# Antibody Fv mutants against Gar1

The target was the H/ACA RNA-protein complex protein Gar1 from a Candidatus Lokiarchaeota archaeon.

Target sequence: MNWYKLSLIHVGISNKDHSIFRAIKWNKSLEKIIKKPLFTQEYKKIGFIIDIFGPVDTPFISVKPTQTHELSPNNKYYVKGT

Starting Fv, numbered sequentially along each chain: VH: QVQLQQSGAELVRPGTSVKISCKASGYDFILTNIGWVKQRPGHGLEWIGDIMNVLLDTNYNEKFKGKATLTADTSSSTAYMQLSSLTSEDSAVYFCATDVDDDTYWGQGTTLTVSS VL: DIQMTQSSSSFSVSLGDRTTITCKASEDIGGELAWFQQKPGNAPRLLISGASNLQTGVPSRFSGSGSGKDYTLSITSLQTEDVATYYCQQQASPIGTFGGGTKLEIK

Backbone model:
């Protein structure tokens, strides 16, 4: 089981009602998380990663929410890898 | 072919530390996490934690915080587990494991004996 | 942490018989359950992922089922090579806890 722990800062909500995050630490290999579900640090699914864009080292991440724009209290999130 | 090769058995005294290695080959190391599992003789499996090789971040089972420290060297495709302040309760076989292509691969195990 | 309980620590079963091994989670894990086989002196081997997905190279006499908190591993037509300890593991959180194990012996 490959769980990726991400440090993400919520920066806003897009015109398409997606939650937009900024990744604090990043590696290009993490681009494989597109279409994967995003979880809070309490392991609650909050949406799906739709796009990764912007700066190579600290990209923006667009997340389509499952219900509401729920956030993790400590900026810590998880993605299940393959 | 995916392989995890662990360092050899250790016989150590209480109060010391030990560092167990797990060298990976046959797959892309950075895209996986390396998990660590404890098995005492006649007991079940206990999950210690894992290290996320892509960012070198860790997740620890609370029981093992302060006992285990997980690191990795991506240039050598090797993960490490350091166990500190050893007691007889740390005597066990320790495994590393990883998931690749929907299967789980395990190292051969490293036997640690902590003897007074 | 999610606790995993395997209520039986051991079984003695006759060759050719069917047996089931159960695993109960302390909370709903949504089918995120793996079964492992471990023979003495060896590392564990993954048999089943996702509660019911049989791994390549695992004999078809093994099957898994369950949902929510309750899961089973079934072995039909038991063979001598099936003497092992069987562990469930929940994979619904980054701290993937194991059940206590069930040792299978043949009479």
């Amino acid at each position: 089981m490959n769980w990726y722990k991400l440090s993400l800062i919520h920066v806003g909500i897009s015109n398409k009602d997606h939650s937009i995050f900024r990744a604090i630490k990043w590696n290009k290999s993490l681009e494989k998380i597109i279409k994967k579900p995003l979880f809070t640090q309490e392991y609650k699914k909050i949406g799906f990663i739709i796009d990764i864009f912007g700066p190579v080292d600290t990209p923006f991440i667009s997340v389509k929410p499952t219900q509401t724009h729920e956030l993790s209290p400590n900026n810590k999130y998880y993605v299940k890898g393959t | 072919q995916v392989q995890l090769q662990q360092s050899g058995a250790e016989l150590v005294r209480p109060g010391t530390s030990v560092k167990i290695s797990c060298k990976a080959s046959g797959y892309d190391f950075i895209l996986t996490n390396i998990g660590w599992v404890k098995q005492r003789p006649g007991h079940g499996l206990e999950w210690i934690g894992d290290i996320m090789n892509v960012l070198l971040d860790t997740n620890y089972n609370e029981k093992f915080k302060g006992k285990a420290t997980l690191t990795a060297d991506t240039s050598s495709s090797t993960a490490y587990m350091q166990l500190s302040s050893l007691t007889s309760e740390d005597s066990a076989v320790y495994f590393c494991a990883t998931d690749v292509d929907d299967d789980t691969y395990w190292g051969q195990g490293t036997t640690l004996t902590v003897s007074s | 942490d999610i606790q995993m309980t395997q209520s039986s620590s051991s079984f003695s079963v006759s060759l050719g018989d069917r047996t089931t091994i159960t695993c109960k989670a302390s909370e709903d894990i949504g089918g995120e359950l793996a079964w492992f086989q471990q023979k003495p002196g060896n590392a564990p081997r993954l048999l089943i992922s996702g509660a019911s997905n049989l791994q390549t190279g695992v004999p078809s006499r093994f099957s898994g089922s369950g949902s929510g908190k309750d899961y089973t591993l079934s072995i039909t037509s038991l063979q001598t090579e099936d003497v092992a300890t069987y562990y469930c593991q929940q994979q619904a959180s980054p701290i993937g806890t194991f059940g206590g194990g069930t040792k299978l012996e043949i009479k």

All structures and binding effects reported here were predicted by computer, not measured in a laboratory.

## 1. Light-chain position 93

With light-chain S to F at position 93, in CDR-L3, the binder's hold on the target was predicted to loosen greatly. Like the serine, F93 made a backbone hydrogen bond to target W3 and lay against target Y43, so the large ring found no new partner. Meanwhile, heavy-chain L31 lost target K32, and heavy-chain D57 and T58 lost target K5, suggesting that the added bulk shifted the binder. The starting design remained the running best.

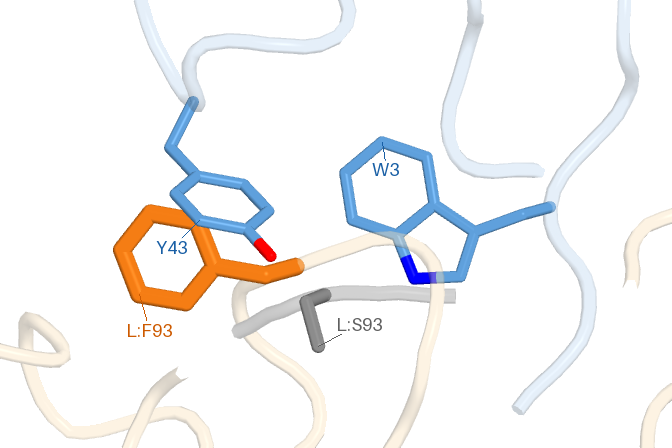
Light-chain S to F at position 93 beside target W3 and Y43, with the old side chain gray, the new one orange and target residues blue. Here and below, any dashes link polar atoms that lie close in one sampled model; some don't hold up in repeat predictions, and the text doesn't count them.

## 2. Heavy-chain position 32

Looking at heavy-chain T to Y at position 32, in CDR-H1, the predicted binding verdict was favorable. The threonine had only grazed target N2, whereas the longer tyrosine also brushed target Y4, K32 and T82. Its reach may have helped, but these contacts were faint and explain the gain only in part, especially as heavy-chain L31 and D57 lost packing against target K32 and K5, respectively. This mutant became the running best.

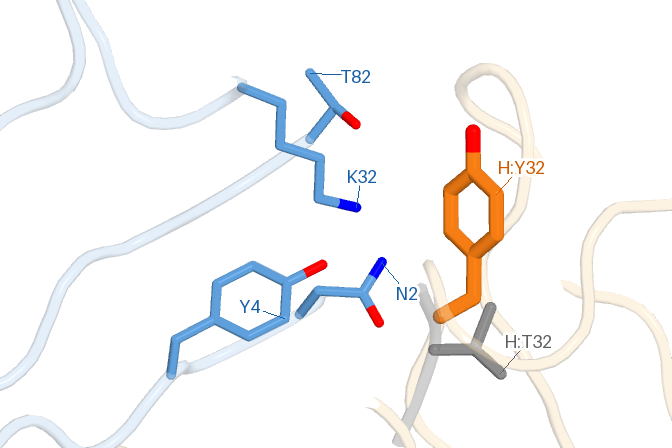
Heavy-chain T to Y at position 32, with target N2, Y4, K32 and T82.

## 3. Light-chain position 93

Light-chain S to P at position 93, compared with the running best, was predicted to enhance affinity. Proline gave up the backbone hydrogen bond to target W3 but nestled against target W3, Y43 and Y78. Its compact ring stacks well on aromatic faces and stiffens a loop, which may explain why it suited a site where phenylalanine did not.

Elsewhere, light-chain E32 gained a hydrogen bond to target Y43, heavy-chain L55 reached target N27, and the heavy-chain D57 salt bridge moved from target K5 to K25. Heavy-chain L31 lost contacts with target S29 and K32. The proline was carried forward alongside heavy-chain Y32.

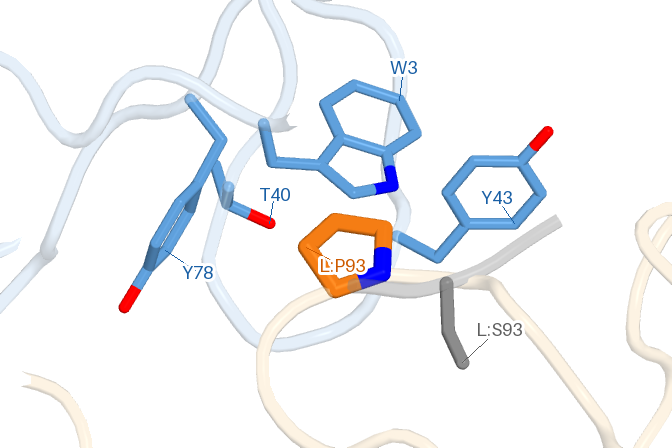
Light-chain S to P at position 93, with target W3, T40, Y43 and Y78.

## 4. Heavy-chain position 55

For heavy-chain L to Y at position 55, in CDR-H2, predicted binding was lower. Tyrosine kept the leucine's contacts with target K25, W26, N27 and L30, where a loop runs into a helix, and added a hydrogen bond to the N27 backbone. Heavy-chain L31 regained target S29, but heavy-chain V54 lost target Y4. The larger ring may have displaced its neighbor at a cost the new bond did not repay. The edit was dropped.

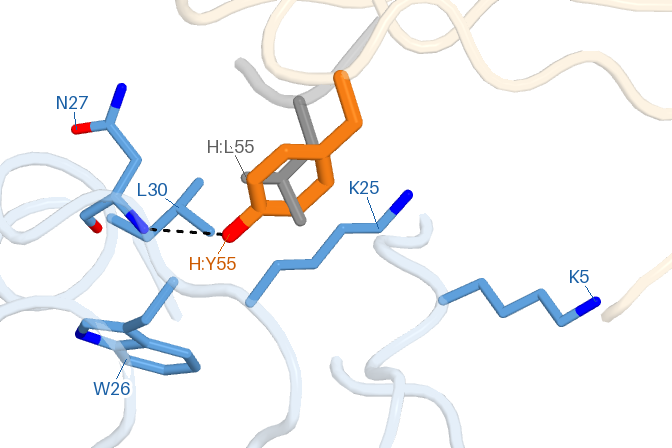
Heavy-chain L to Y at position 55, with target K5, K25, W26, N27 and L30.

## 5. Heavy-chain position 32

With heavy-chain Y to H at position 32, the binder's grip was expected to stay about the same. In the running best, Y32 now rested against target T82 and hydrogen-bonded to it. Histidine kept the packing without the bond, suggesting that an aromatic ring mattered more here than the hydroxyl. Tyrosine was retained.

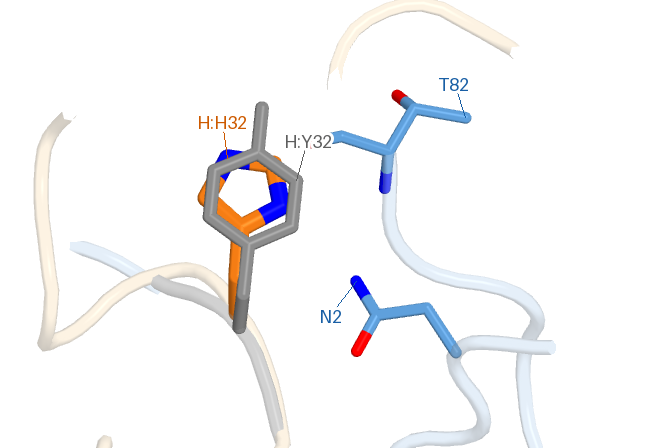
Heavy-chain Y to H at position 32, with target N2 and T82.

## 6. Heavy-chain position 33 and light-chain position 29

Looking at heavy-chain N to T at position 33 together with light-chain I to V at position 29, the computed verdict was unfavorable. Both asparagine and threonine made a backbone hydrogen bond to target N2, but the shorter threonine traded the bond to the target W3 backbone for another to N2. Heavy-chain V54 also lost target Y4. Light-chain residue 29, in CDR-L1, only skimmed target Y43 before and after. The lost W3 bond was a plausible cause, although the edits were not separated. Neither was kept.

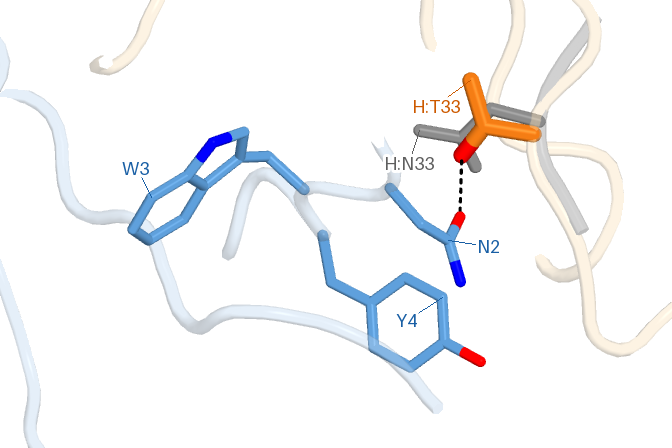
Heavy-chain N to T at position 33, with target N2, W3 and Y4.

## 7. Heavy-chain positions 33 and 52

Heavy-chain N to Y at position 33 plus M to S at position 52 was predicted to reduce affinity sharply relative to the running best. The mutant could not be placed reliably on the target, so its contacts were unknown. Previously, heavy-chain N33 had hydrogen-bonded to target N2 and W3, and M52, in CDR-H2, had covered target Y4 and K5. Tyrosine may have crowded the first site, or serine left a gap at the second. Both edits were discarded.

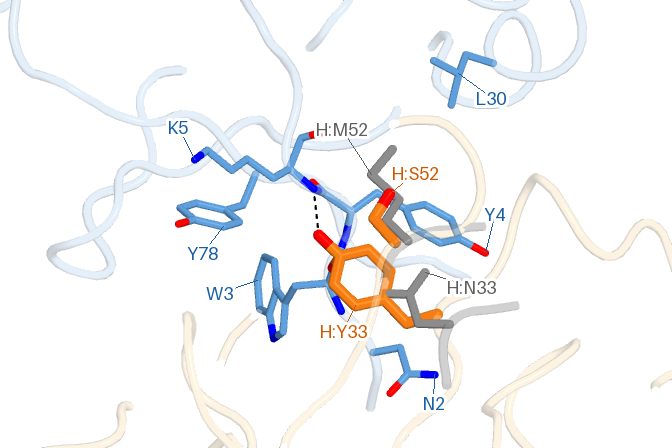
Heavy-chain N to Y at position 33 and M to S at position 52, with target N2, W3, Y4, K5, L30 and Y78.

## 8. Heavy-chain positions 54 and 55

For heavy-chain V to A at position 54 with L to I at position 55, modelled binding was lower. Valine had fitted against target Y4, N27 and L30; alanine packed only against L30, while forming a backbone hydrogen bond to N27. Isoleucine, which branches nearer the backbone than leucine, kept target K25 and W26 but lost N27 and L30. Heavy-chain M52 picked up target L30, apparently without making up for the thinner packing at the two edited sites. The running best was unchanged.

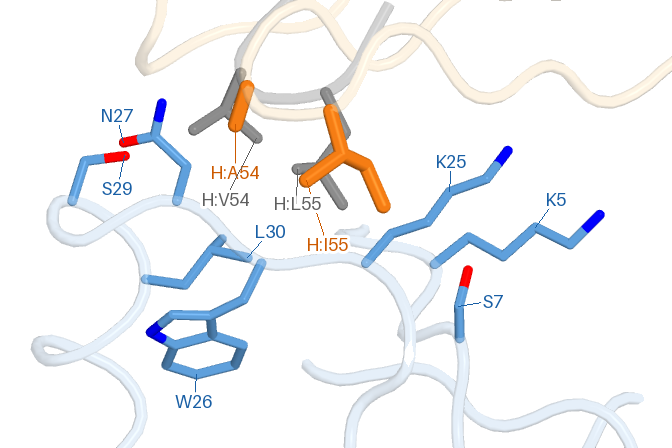
Heavy-chain V to A at position 54 and L to I at position 55, with target K5, S7, K25, W26, N27, S29 and L30.

## 9. Light-chain positions 93 and 94

With light-chain P to N at position 93 and P to D at position 94, the binder's hold was predicted to loosen greatly. N93 restored the backbone hydrogen bond to target W3 and stayed against Y43, while D94 met target W3 and hydrogen-bonded to Y43. Neither kept the prolines' contact with target Y78. Heavy-chain M52 also lost target K5, heavy-chain L55 lost target N27, and light-chain E32 lost its bond to target Y43. Flexible polar residues probably suited this aromatic patch less well than rigid nonpolar rings. Both prolines stayed.

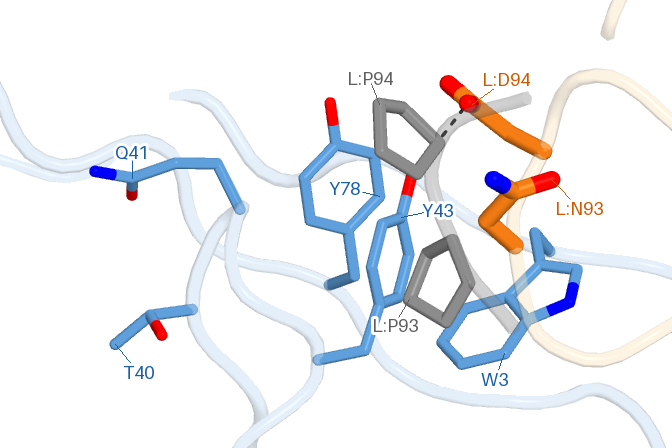
Light-chain P to N at position 93 and P to D at position 94, with target W3, T40, Q41, Y43 and Y78.

## 10. Heavy-chain position 57

Looking at heavy-chain D to R at position 57, in CDR-H2, the predicted verdict was strongly unfavorable. The aspartate had formed a salt bridge with target K25, and the mutant yielded no dependable binding geometry. Arginine removed that pairing and probably brought positive charge close to target K5 and K25. Aspartate was retained.

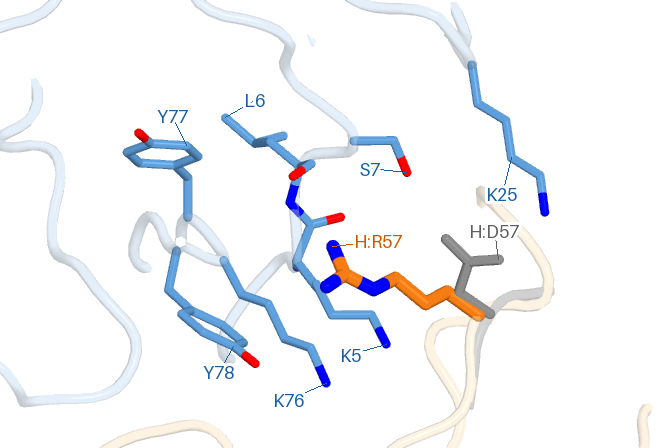
Heavy-chain D to R at position 57, laid onto the earlier design's pose, with target K5, L6, S7, K25, K76, Y77 and Y78.

## 11. Heavy-chain positions 55 and 58

Heavy-chain L to I at position 55 plus T to R at position 58, compared with the running best, was predicted to reduce affinity. Isoleucine again held target K25 and W26 while losing N27 and L30. The threonine's backbone hydrogen bond to target K5 disappeared, and arginine made no lasting contact. The repeated packing loss cast suspicion on isoleucine, but it was never tested alone, and a positive charge near K5 may also have contributed. Neither edit was kept.

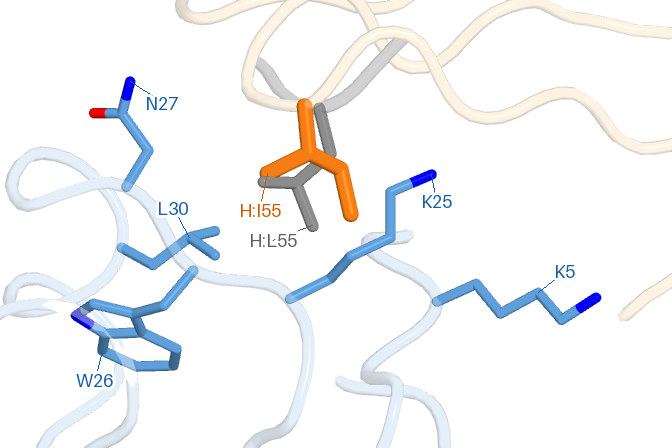
Heavy-chain L to I at position 55, with target K5, K25, W26, N27 and L30.

## 12. Light-chain position 29

For light-chain I to A at position 29, predicted binding was essentially steady. Both residues had only marginal contact with target Y43. Tolerance of so large a trim suggested that the heavy-chain edit, rather than the valine here, caused the decline in mutant 6. Isoleucine remained in the running best.

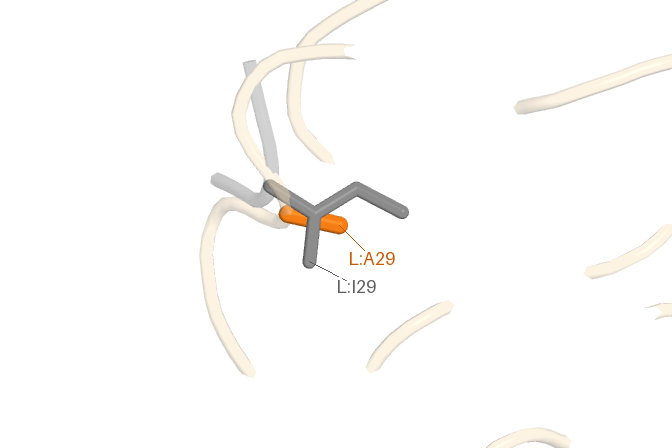
Light-chain I to A at position 29, with no target residue close enough to be drawn.

## 13. Heavy-chain positions 52 and 54

With heavy-chain M to V at position 52 and V to S at position 54, the binder's grip was expected to weaken markedly. Where methionine had lain against target Y4 and K5, the shorter valine only grazed W3 and K5. Serine kept target N27 but lost Y4 and L30, and heavy-chain L55 slipped off target N27. Together the edits seemed to strip the nonpolar cover from Y4 and its surroundings, though their separate shares were unknown. Both were discarded.

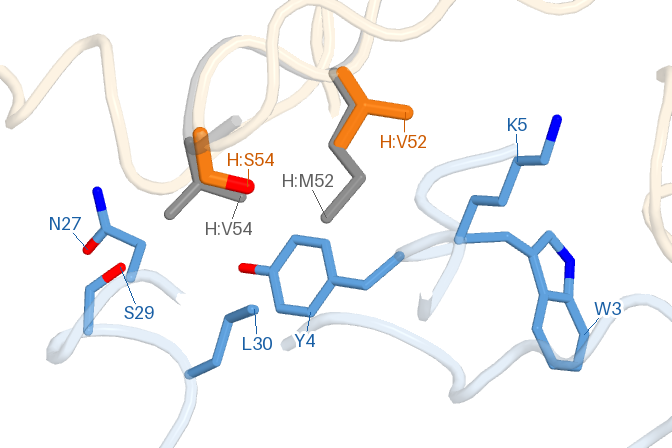
Heavy-chain M to V at position 52 and V to S at position 54, with target W3, Y4, K5, N27, S29 and L30.

## 14. Heavy-chain positions 58 and 103

Looking at heavy-chain T to S at position 58 together with D to N at position 103, the computed verdict was favorable. Serine kept the backbone hydrogen bond to target K5. Residue 103, in CDR-H3, made no persistent target contact either as aspartate or as neutral asparagine. The contacts did not explain the gain, and neither edit could be credited alone. Both entered the running best.

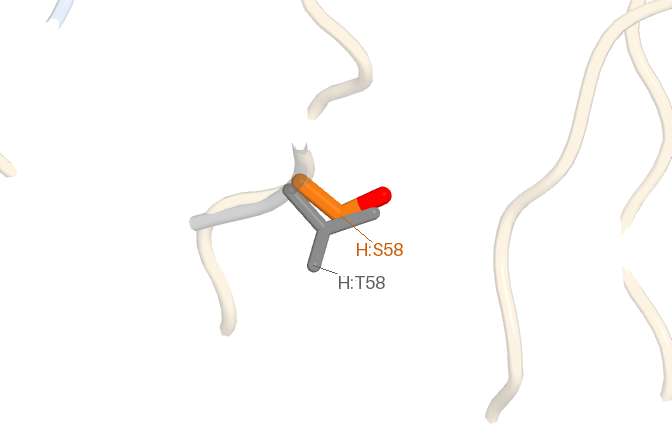
Heavy-chain T to S at position 58, with no target residue close enough to be drawn.

## 15. Heavy-chain position 59

Heavy-chain N to V at position 59, in CDR-H2, was predicted to roughly preserve the affinity of the running best. Valine turned a glancing contact with target K5 into closer packing, while heavy-chain L55 lost target N27. These changes may have offset each other. Asparagine was retained.

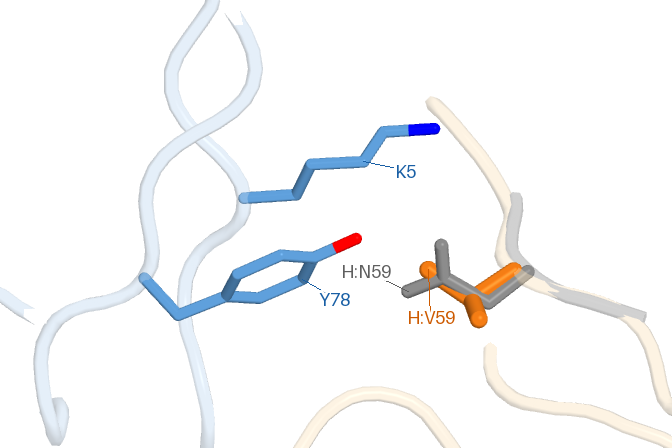
Heavy-chain N to V at position 59, with target K5 and Y78.

## 16. Heavy-chain position 57

For heavy-chain D to L at position 57, predicted binding was much lower. In this running best the aspartate's salt bridge was to target K5, and with leucine no trustworthy complex emerged. Because a neutral side chain also fared badly, loss of the negative charge, and not just repulsion of arginine, was the likely problem at this position. The edit was dropped.

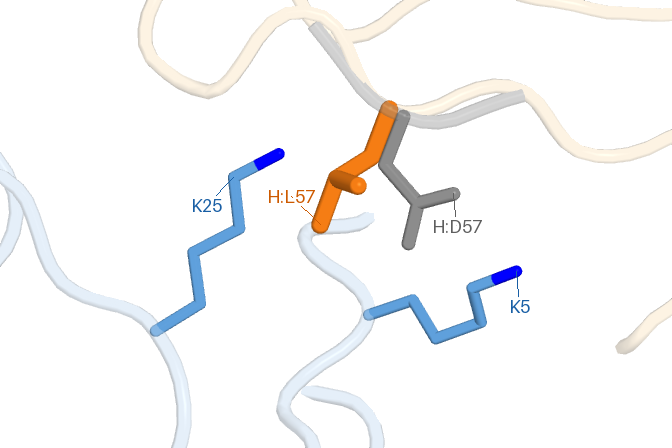
Heavy-chain D to L at position 57, laid onto the earlier design's pose, with target K5 and K25.

## The best design

Mutant 14 was the best overall. It carried heavy-chain T to Y at position 32, T to S at position 58 and D to N at position 103, plus light-chain S to P at position 93. It was predicted to bind far better than the starting design, and its interface was modelled with confidence.

Final sequence: VH: QVQLQQSGAELVRPGTSVKISCKASGYDFILYNIGWVKQRPGHGLEWIGDIMNVLLDSNYNEKFKGKATLTADTSSSTAYMQLSSLTSEDSAVYFCATDVDDNTYWGQGTTLTVSS VL: DIQMTQSSSSFSVSLGDRTTITCKASEDIGGELAWFQQKPGNAPRLLISGASNLQTGVPSRFSGSGSGKDYTLSITSLQTEDVATYYCQQQAPPIGTFGGGTKLEIK

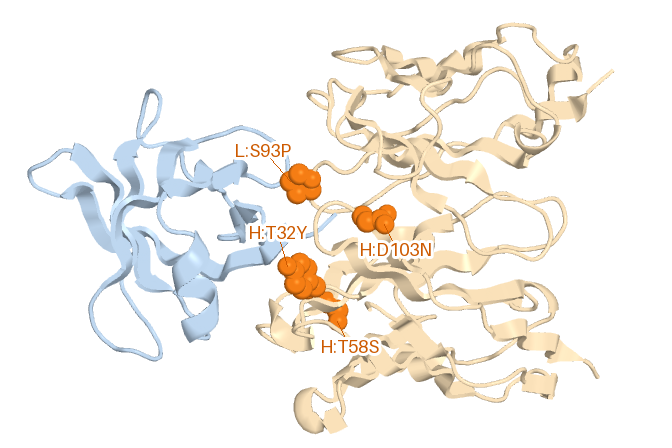
The whole final complex, with the target pale blue, the binder pale orange and side chains that differ from the start as orange spheres.

## What the predictions favored against Gar1

The first residues of the target anchored the modelled interface, largely through backbone hydrogen bonds. Heavy-chain D99 and light-chain Q91 met target M1, heavy-chain L31 and N33 bonded along target N2 to Y4, and heavy-chain S58 bonded to target K5. The predictions favored asparagine at heavy-chain position 33, a small hydroxyl-bearing residue at 58, and an aromatic ring at 32 beside target T82.

They also favored well-fitted nonpolar side chains: heavy-chain M52, V54 and L55 across target Y4, K5 and the stretch from K25 to L30, and light-chain P93 and P94 against the aromatic patch of target W3, Y43 and Y78. Target lysines were met by acids, with heavy-chain D57 pairing with K5 or K25 and light-chain E32, which was never varied, with K80. Light-chain position 29 and heavy-chain position 59 tolerated the single edits tried.

The changes to avoid, according to the predictions, were removing the acid at heavy-chain position 57, adding a large ring at heavy-chain 55 or light-chain 93, shrinking the nonpolar CDR-H2 side chains together, and replacing both CDR-L3 prolines with polar residues. New hydrogen bonds did not rescue mutants that gave up close packing.